Side-chain replacements in a minibinder against a DUF2383 domain protein

The target is a DUF2383 domain-containing protein from Bacteroidota, possibly one domain of a longer chain, and the binder has 69 residues. All structures and effects described here come from a predictive model and may not reflect real binding.

Target sequence: MTKSSIYKAPPFIVEKLTRLLTLLKQEKRKYEQIAEGISDKEFRRTVICLAQESNQYACELSSQIHTLNGQMPIDRFPEEEEVLVMETEPSGNEKDVLFFCRESEKNMITAYREILNEPFLLEGVRKVIRYQLNGIMYAFLQLKLLSSTT

Starting design: MRLSAEEIKEIVREYASYFFEDPDILDVENMTAEEFAAIVEAGGLEESDEDFLYRLYALGRRLFKEASQ

Predicted complex (target, then binder):
């Protein structure tokens, strides 16, 4: 048996995954803040779940990055939005949450799809990325359907 | 809490646009499950993408039925 299977990822792929990781951490923080202001229990629980999913996906992604490199990416992003976003009490009304989520969702989906479009992505990583994207889309779909606005 | 049929259609279109150039190809309000499955299979999508679309179909059908009541 010859060693003909070698897994390697181009550095720009790892960099894209790292940026997605940063985005997921930022989204987690934002949704935690927004959820604190929501009075409707079902709606608040849904937003909290979105924050928890973002955190779970960030952890899974960090593990994938480590597997691709054997180490954390060299370009860490220490500037987390947590420090910048804690200036006011979050708005809890559904229209403000939905407005914020529309821009967040588009950014998330765009970042995920850019990674999925890469031809040299290891298949196992591609499956994780696709799985996470579909979970994110479904979470946002559910949030829109719980809304009493529009 | 009830969405109008038009609101449901716009939400379905939005998510369908991530998978198809013409999101109106998925007429969830009027399609049978067989018609939906044929379009999804023809799309050559990965399993998790198909899974999402089937969940979208199921949820959309339920909501369209509720909107008509």
């Amino acid at each position: 048996m010859t060693k003909s299977s070698i897994y390697k990822a181009p550095p720009f792929i790892v960099e894209k995954l790292t940026r997605l990781l940063t985005l997921l951490k930022q989204e987690k923080r934002k949704y935690e803040q927004i959820a604190e202001g929501i009075s409707d229990k079902e709606f608040r629980r849904t937003v909290i779940c979105l924050a928890q999913e973002s955190n779970q996906y960030a952890c899974e992604l960090s593990s994938q990055i480590h597997t691709l490199n054997g180490q954390m990416p060299i370009d860490r992003f220490p500037e987390e939005e947590e420090v910048l976003v804690m200036e006011t009490e979050p708005s809890g009304n559904e229209k403000d949450v939905l407005f914020f989520c529309r821009e967040s969702e588009k950014n998330m989906i765009t970042a995920y799809r850019e990674i999925l479009n890469e031809p040299f992505l290891l298949e196992g990583v591609r499956k994780v990325i696709r799985y996470q994207l579909n979970g994110i889309m479904y979470a946002f779909l559910q949030l829109k359907l719980l809304s009493s606005t529009t | 809490m009830r969405l109008s049929a038009e609101e449901i259609k716009e939400i379905v279109r939005e998510y369908a646009s991530y998978f198809f150039e013409d999101p109106d190809i998925l007429d969830v309000e009027n399609m049978t499950a067989e018609e939906f499955a044929a379009i999804v299979e023809a799309g050559g999508l990965e399993e998790s993408d198909e899974d999402f679309l089937y969940r979208l179909y199921a949820l959309g059908r339920r909501l369209f039925k509720e909107a008509s009541q």

The starting design lays its first and third helices against a helical face of the target. Binder Y15, Y18, F19, F52, L56 and L59 cover a hydrophobic strip formed by target I109, M137, Y138, L141 and L145. At one end, binder E46, S48 and D49 meet target R130 and N134. Toward the other, binder E14 and Y15 make polar contacts with target K144. Each round alters the current lead, initially this design, and is compared with it.

Round 1. E7K with D49Y. Predicted outcome: a large loss of affinity. E7, in helix 1, has no lasting target contact, while D49, in helix 3, forms a salt bridge with target R130 and a hydrogen bond to N134. The variant has no reliable binding pose. Tyrosine may crowd this polar site, but the effects of the two replacements cannot be separated here.

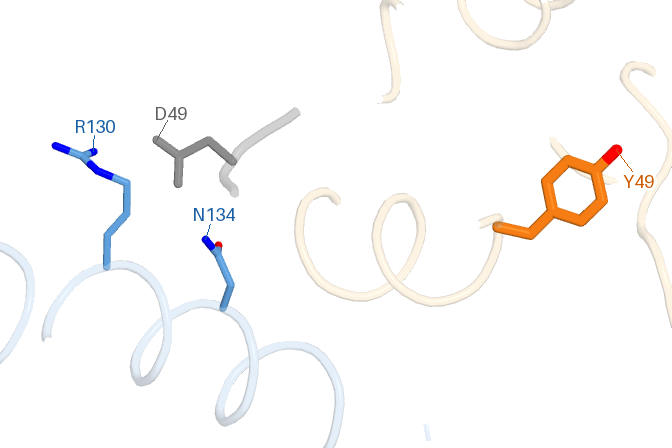
D49Y laid onto the earlier pose near target R130 and N134, with the old side chain gray, the new one orange and target residues blue. Throughout, dashed lines are the polar contacts of just the one model drawn; the description keeps to bonds found in a majority of the models.

Round 2. For I8V, the expected effect on binding is about nil. Neither side chain at this helix 1 position touches the target consistently, so removing a methyl group plausibly costs little. The lead keeps I8.

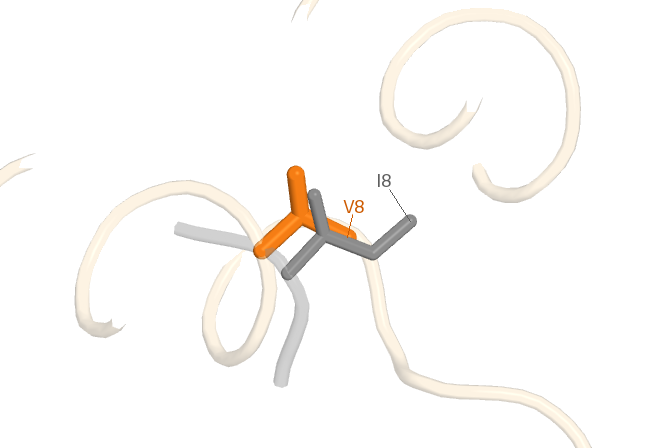
I8V, with no target residue near enough to draw.

Round 3. E7P with F52V is worth a look, because it is predicted to impair binding severely. F52, in helix 3, rests against target N134, M137 and Y138, and the variant cannot be placed with confidence. Valine would fill less of that space, and proline could distort helix 1, so either may be responsible.

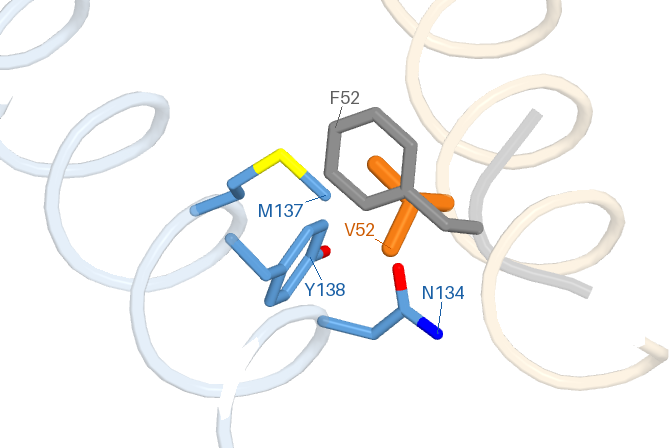
F52V laid onto the earlier pose beside target N134, M137 and Y138.

Round 4. R55Y with L56E, in the binder's third helix, greatly weakens modelled binding. In the lead, R55 lies against target Y138 and L56 against L141, whereas the variant finds no dependable pose. Burying a charged glutamate against leucine is a likely penalty, though R55Y may contribute.

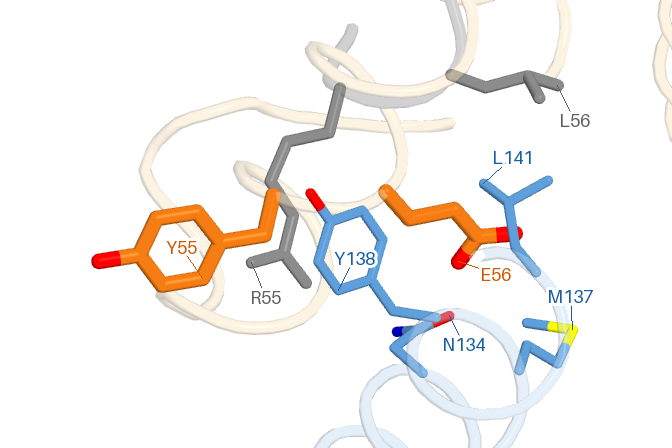
L56E and R55Y laid onto the earlier pose near target Y138 and L141.

Round 5. E7K alone. Predicted outcome: a large drop in affinity, with no convincing pose. Since E7 makes no stable target contact, the contacts do not explain this. The charge reversal could account for round 1 by itself, leaving the effect of D49Y unknown.

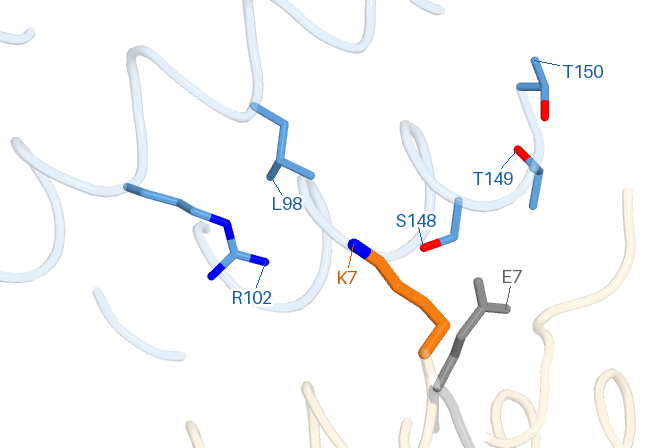
E7K with target L98, R102 and S148.

Round 6. The computed effect of L59Y on binding is essentially neutral. L59, in helix 3, nestles against target L141 and L145, while tyrosine only grazes L145. The position seems to tolerate some loss of packing, but the lead retains leucine.

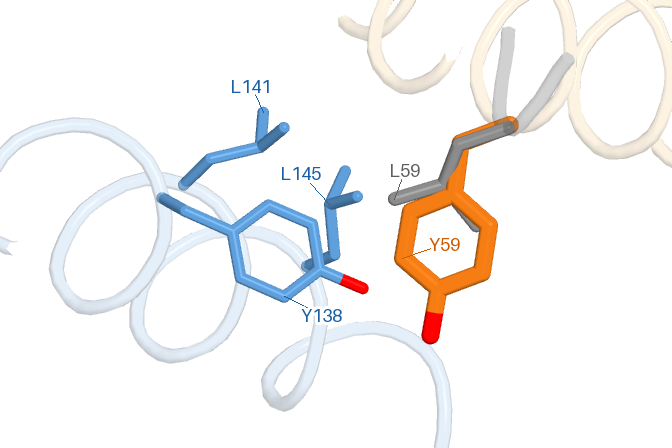
L59Y with target Y138, L141 and L145.

Round 7. L59Y with L63V deserves attention, as it is expected to impair binding greatly. Y59 now hydrogen-bonds to target Y138 and contacts Y138, L141 and L145. V63, further along helix 3, touches L145 as leucine did, but binder L3 loses its contact with that residue. Because L59Y alone is neutral, the shorter valine appears responsible, at least alongside Y59.

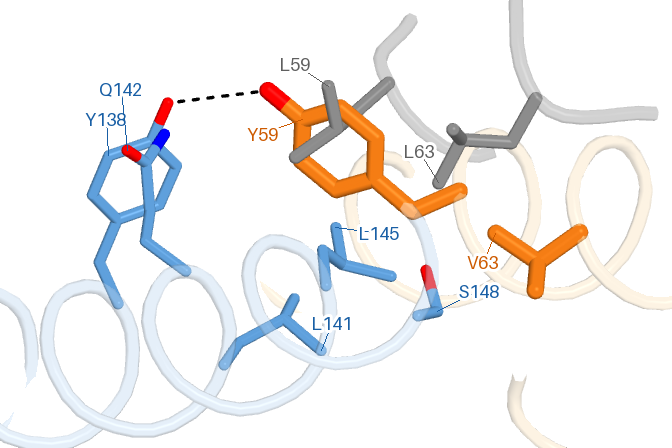
L59Y and L63V with target Y138, L141 and L145.

Round 8. M1F with F52Y in the binder sharply weakens predicted binding. M1, in the N-terminal loop, only brushes target S148, whereas F52 sits against N134, M137 and Y138. No trustworthy pose remains. The added hydroxyl may fit poorly in that snug site, but M1F cannot be excluded as a cause.

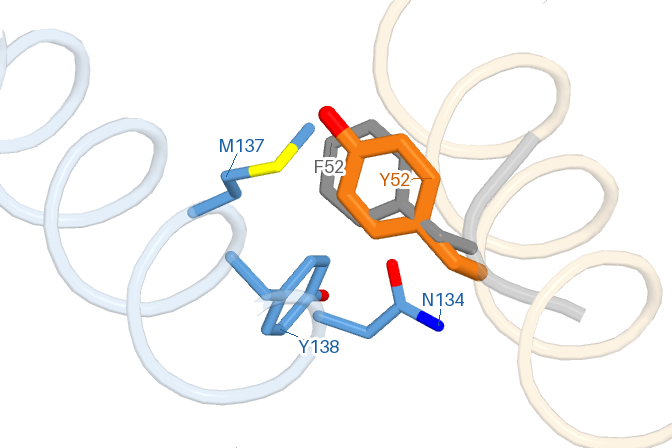
F52Y with target N134, M137 and Y138.

Round 9. D49S. Predicted outcome: a gain of affinity. Serine keeps the hydrogen bond to target N134 but gives up aspartate's packing and salt bridge with R130. The contacts alone do not explain the gain, although a small neutral group may be easier to bury than a carboxylate. This variant becomes the current lead.

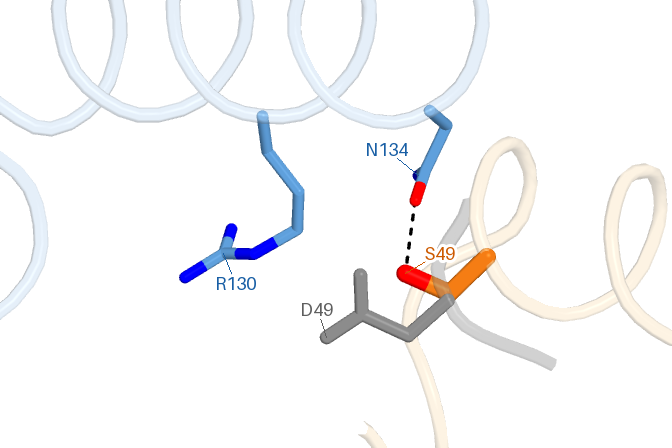
D49S with target R130 and N134.

Round 10. For M1H with I8Q, the modelled effect on binding is strongly unfavorable. M1 skims target E94 and S147 to T149, and histidine skims only S148. In this lead I8 reaches target L145, as does its replacement. A polar glutamine may suit that leucine poorly, but neither replacement is tested alone.

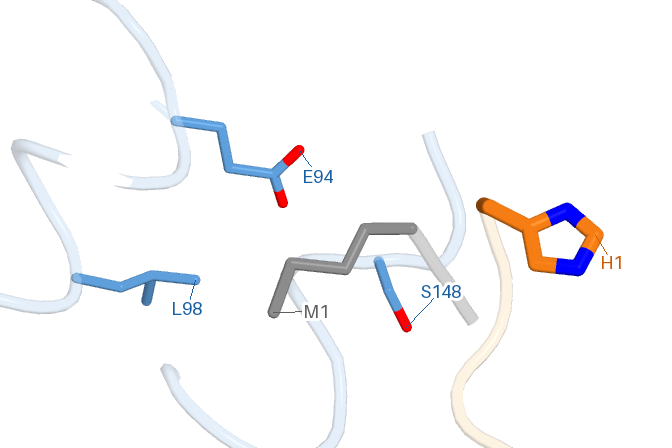
M1H with target E94, L98 and S148.

Round 11. L56V merits a look, because it is predicted to impair binding. Valine still touches target L141, and binder R2 gains a contact with S148. The shorter, branched side chain probably covers L141 less well, and it also favors helices less than leucine does. L56 stays.

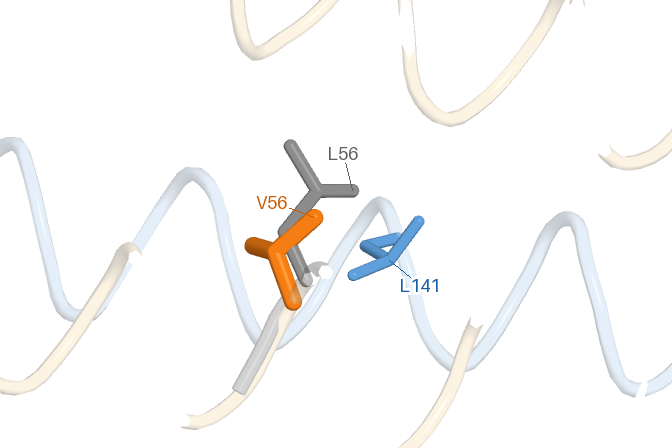
L56V with target L141.

Round 12. L3S with F19V in the binder greatly weakens expected binding. L3, in the N-terminal loop, leans on target L145 and S148, and F19, in helix 1, on M137. The variant has no reliable placement. Both replacements shrink a hydrophobic side chain, so lost packing at either site could be the cause.

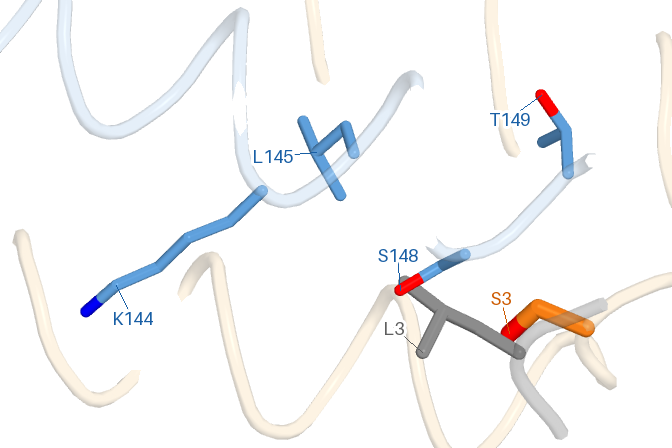
L3S with target K144, L145 and S148.

Round 13. F52Y with L56F. Predicted outcome: a large loss of affinity. Both lead residues contact target L141, with F52 also spanning N134, M137 and Y138, while the variant cannot be docked convincingly. Enlarging these neighbors may overfill the center of the interface. Suspicion falls again on F52Y, though it is never tested alone.

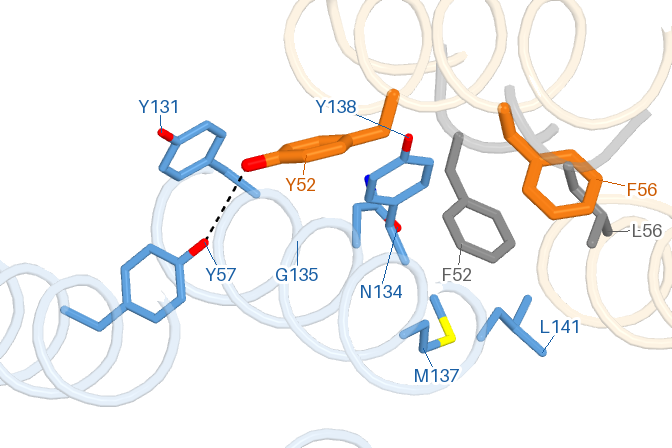
F52Y and L56F with target N134, M137, Y138 and L141.

Round 14. The computed effect of F52H on binding is strongly unfavorable. Phenylalanine's contacts with target N134, M137, Y138 and L141 give way to an uncertain pose. This single replacement shows that the position matters. Together with the valine and tyrosine variants, it suggests a site that needs a full-sized, wholly nonpolar ring.

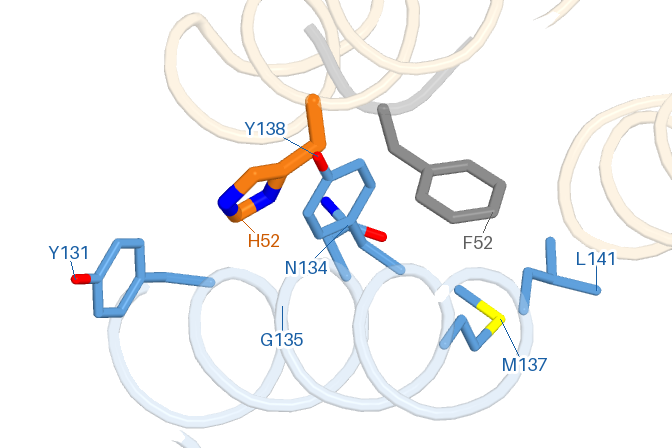
F52H with target N134, M137, Y138 and L141.

Round 15. M1S with E46D is worth examining, because it is predicted to improve binding. In the loop before helix 3, D46 keeps glutamate's packing on target R130 and adds a salt bridge, while binder S48 loses a backbone hydrogen bond to N134. S1, like methionine, only brushes the target, here at S148 to T150. The shorter acid may present its charge better to R130, but the credit belongs to the pair. Both replacements join the current lead.

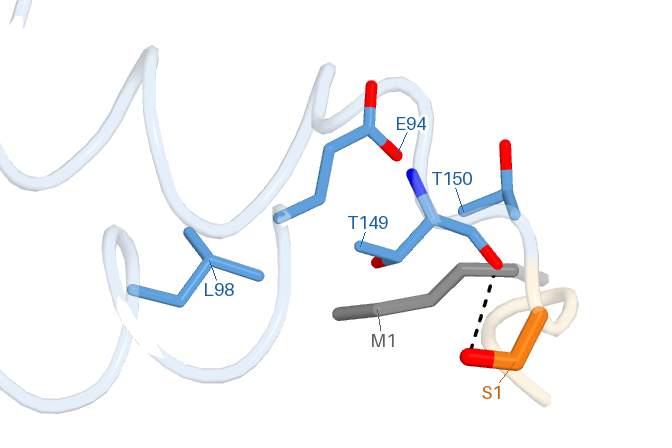
M1S with target E94, L98, T149 and T150.

Round 16. Y15N with R55Q in the binder severely weakens modelled binding. Y15, in helix 1, hydrogen-bonds to target E105, K144 and the L141 backbone, and its ring lies against M137 and L141. R55 rests on target Y138. No credible pose survives. Asparagine is probably too short to do tyrosine's work, though R55Q may share the blame.

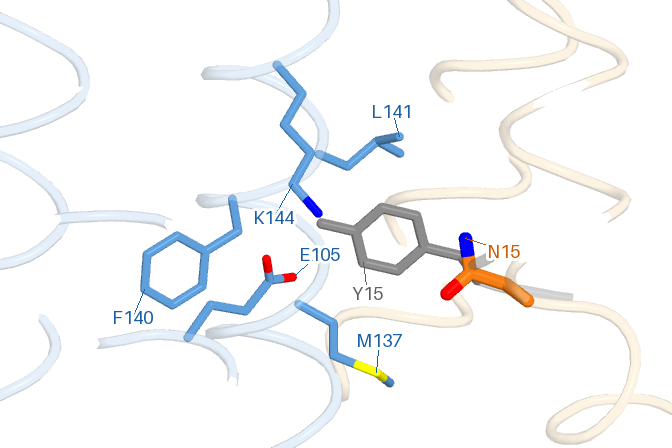
Y15N laid onto the earlier pose near target E105, M137, L141 and K144.

Round 17. L3K. Predicted outcome: little change in affinity. Lysine preserves leucine's contact with target L145, adds packing on K144 and hydrogen-bonds to the K144 backbone. Its long aliphatic stem seems to stand in for leucine, but the extra contacts bring no clear benefit. The lead keeps L3.

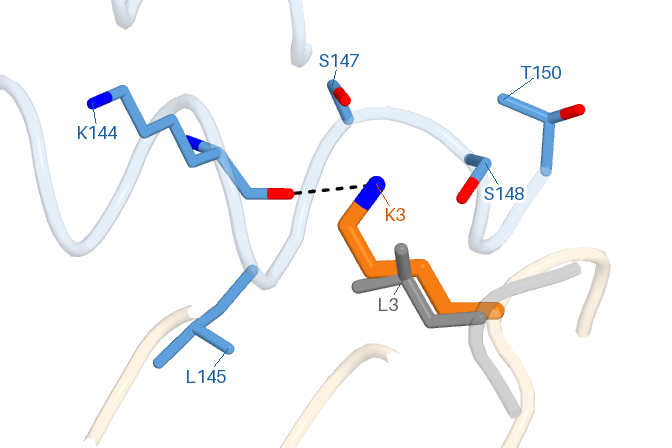
L3K with target K144, L145 and S148.

The best design overall is the round 15 lead, carrying M1S, E46D and D49S. It is predicted to bind far better than the starting design, with a confidently modelled interface.

Final design: SRLSAEEIKEIVREYASYFFEDPDILDVENMTAEEFAAIVEAGGLDESSEDFLYRLYALGRRLFKEASQ

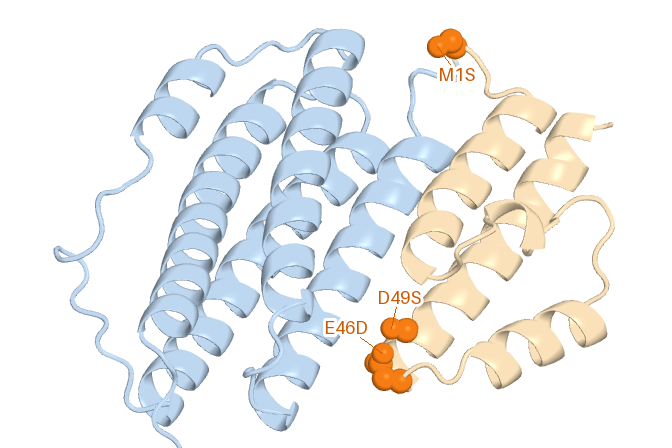
The final complex, with the target pale blue, the binder pale orange and side chains that differ from the start as orange spheres.

For this target, the predictions favor a closely fitted hydrophobic center: phenylalanine at binder position 52 against target M137 and Y138, and leucine at 56 against L141. Around it, the best design keeps Y15 reaching target E105 and K144, F19 on M137, R55 on Y138 and L63 on L145, although these are only ever replaced in pairs. At the polar end, the predictions favor a small neutral hydrogen-bonding residue at 49 facing target N134, and aspartate at 46 facing R130, the latter tested only with serine at 1. Binder positions 3 and 59 tolerate lysine and tyrosine, respectively, and position 8 accepts valine in the starting design. The changes to avoid are a smaller or more polar side chain at 52, a shorter one at 56 and probably 63, and lysine at 7, even though that position has no steady contact with the target.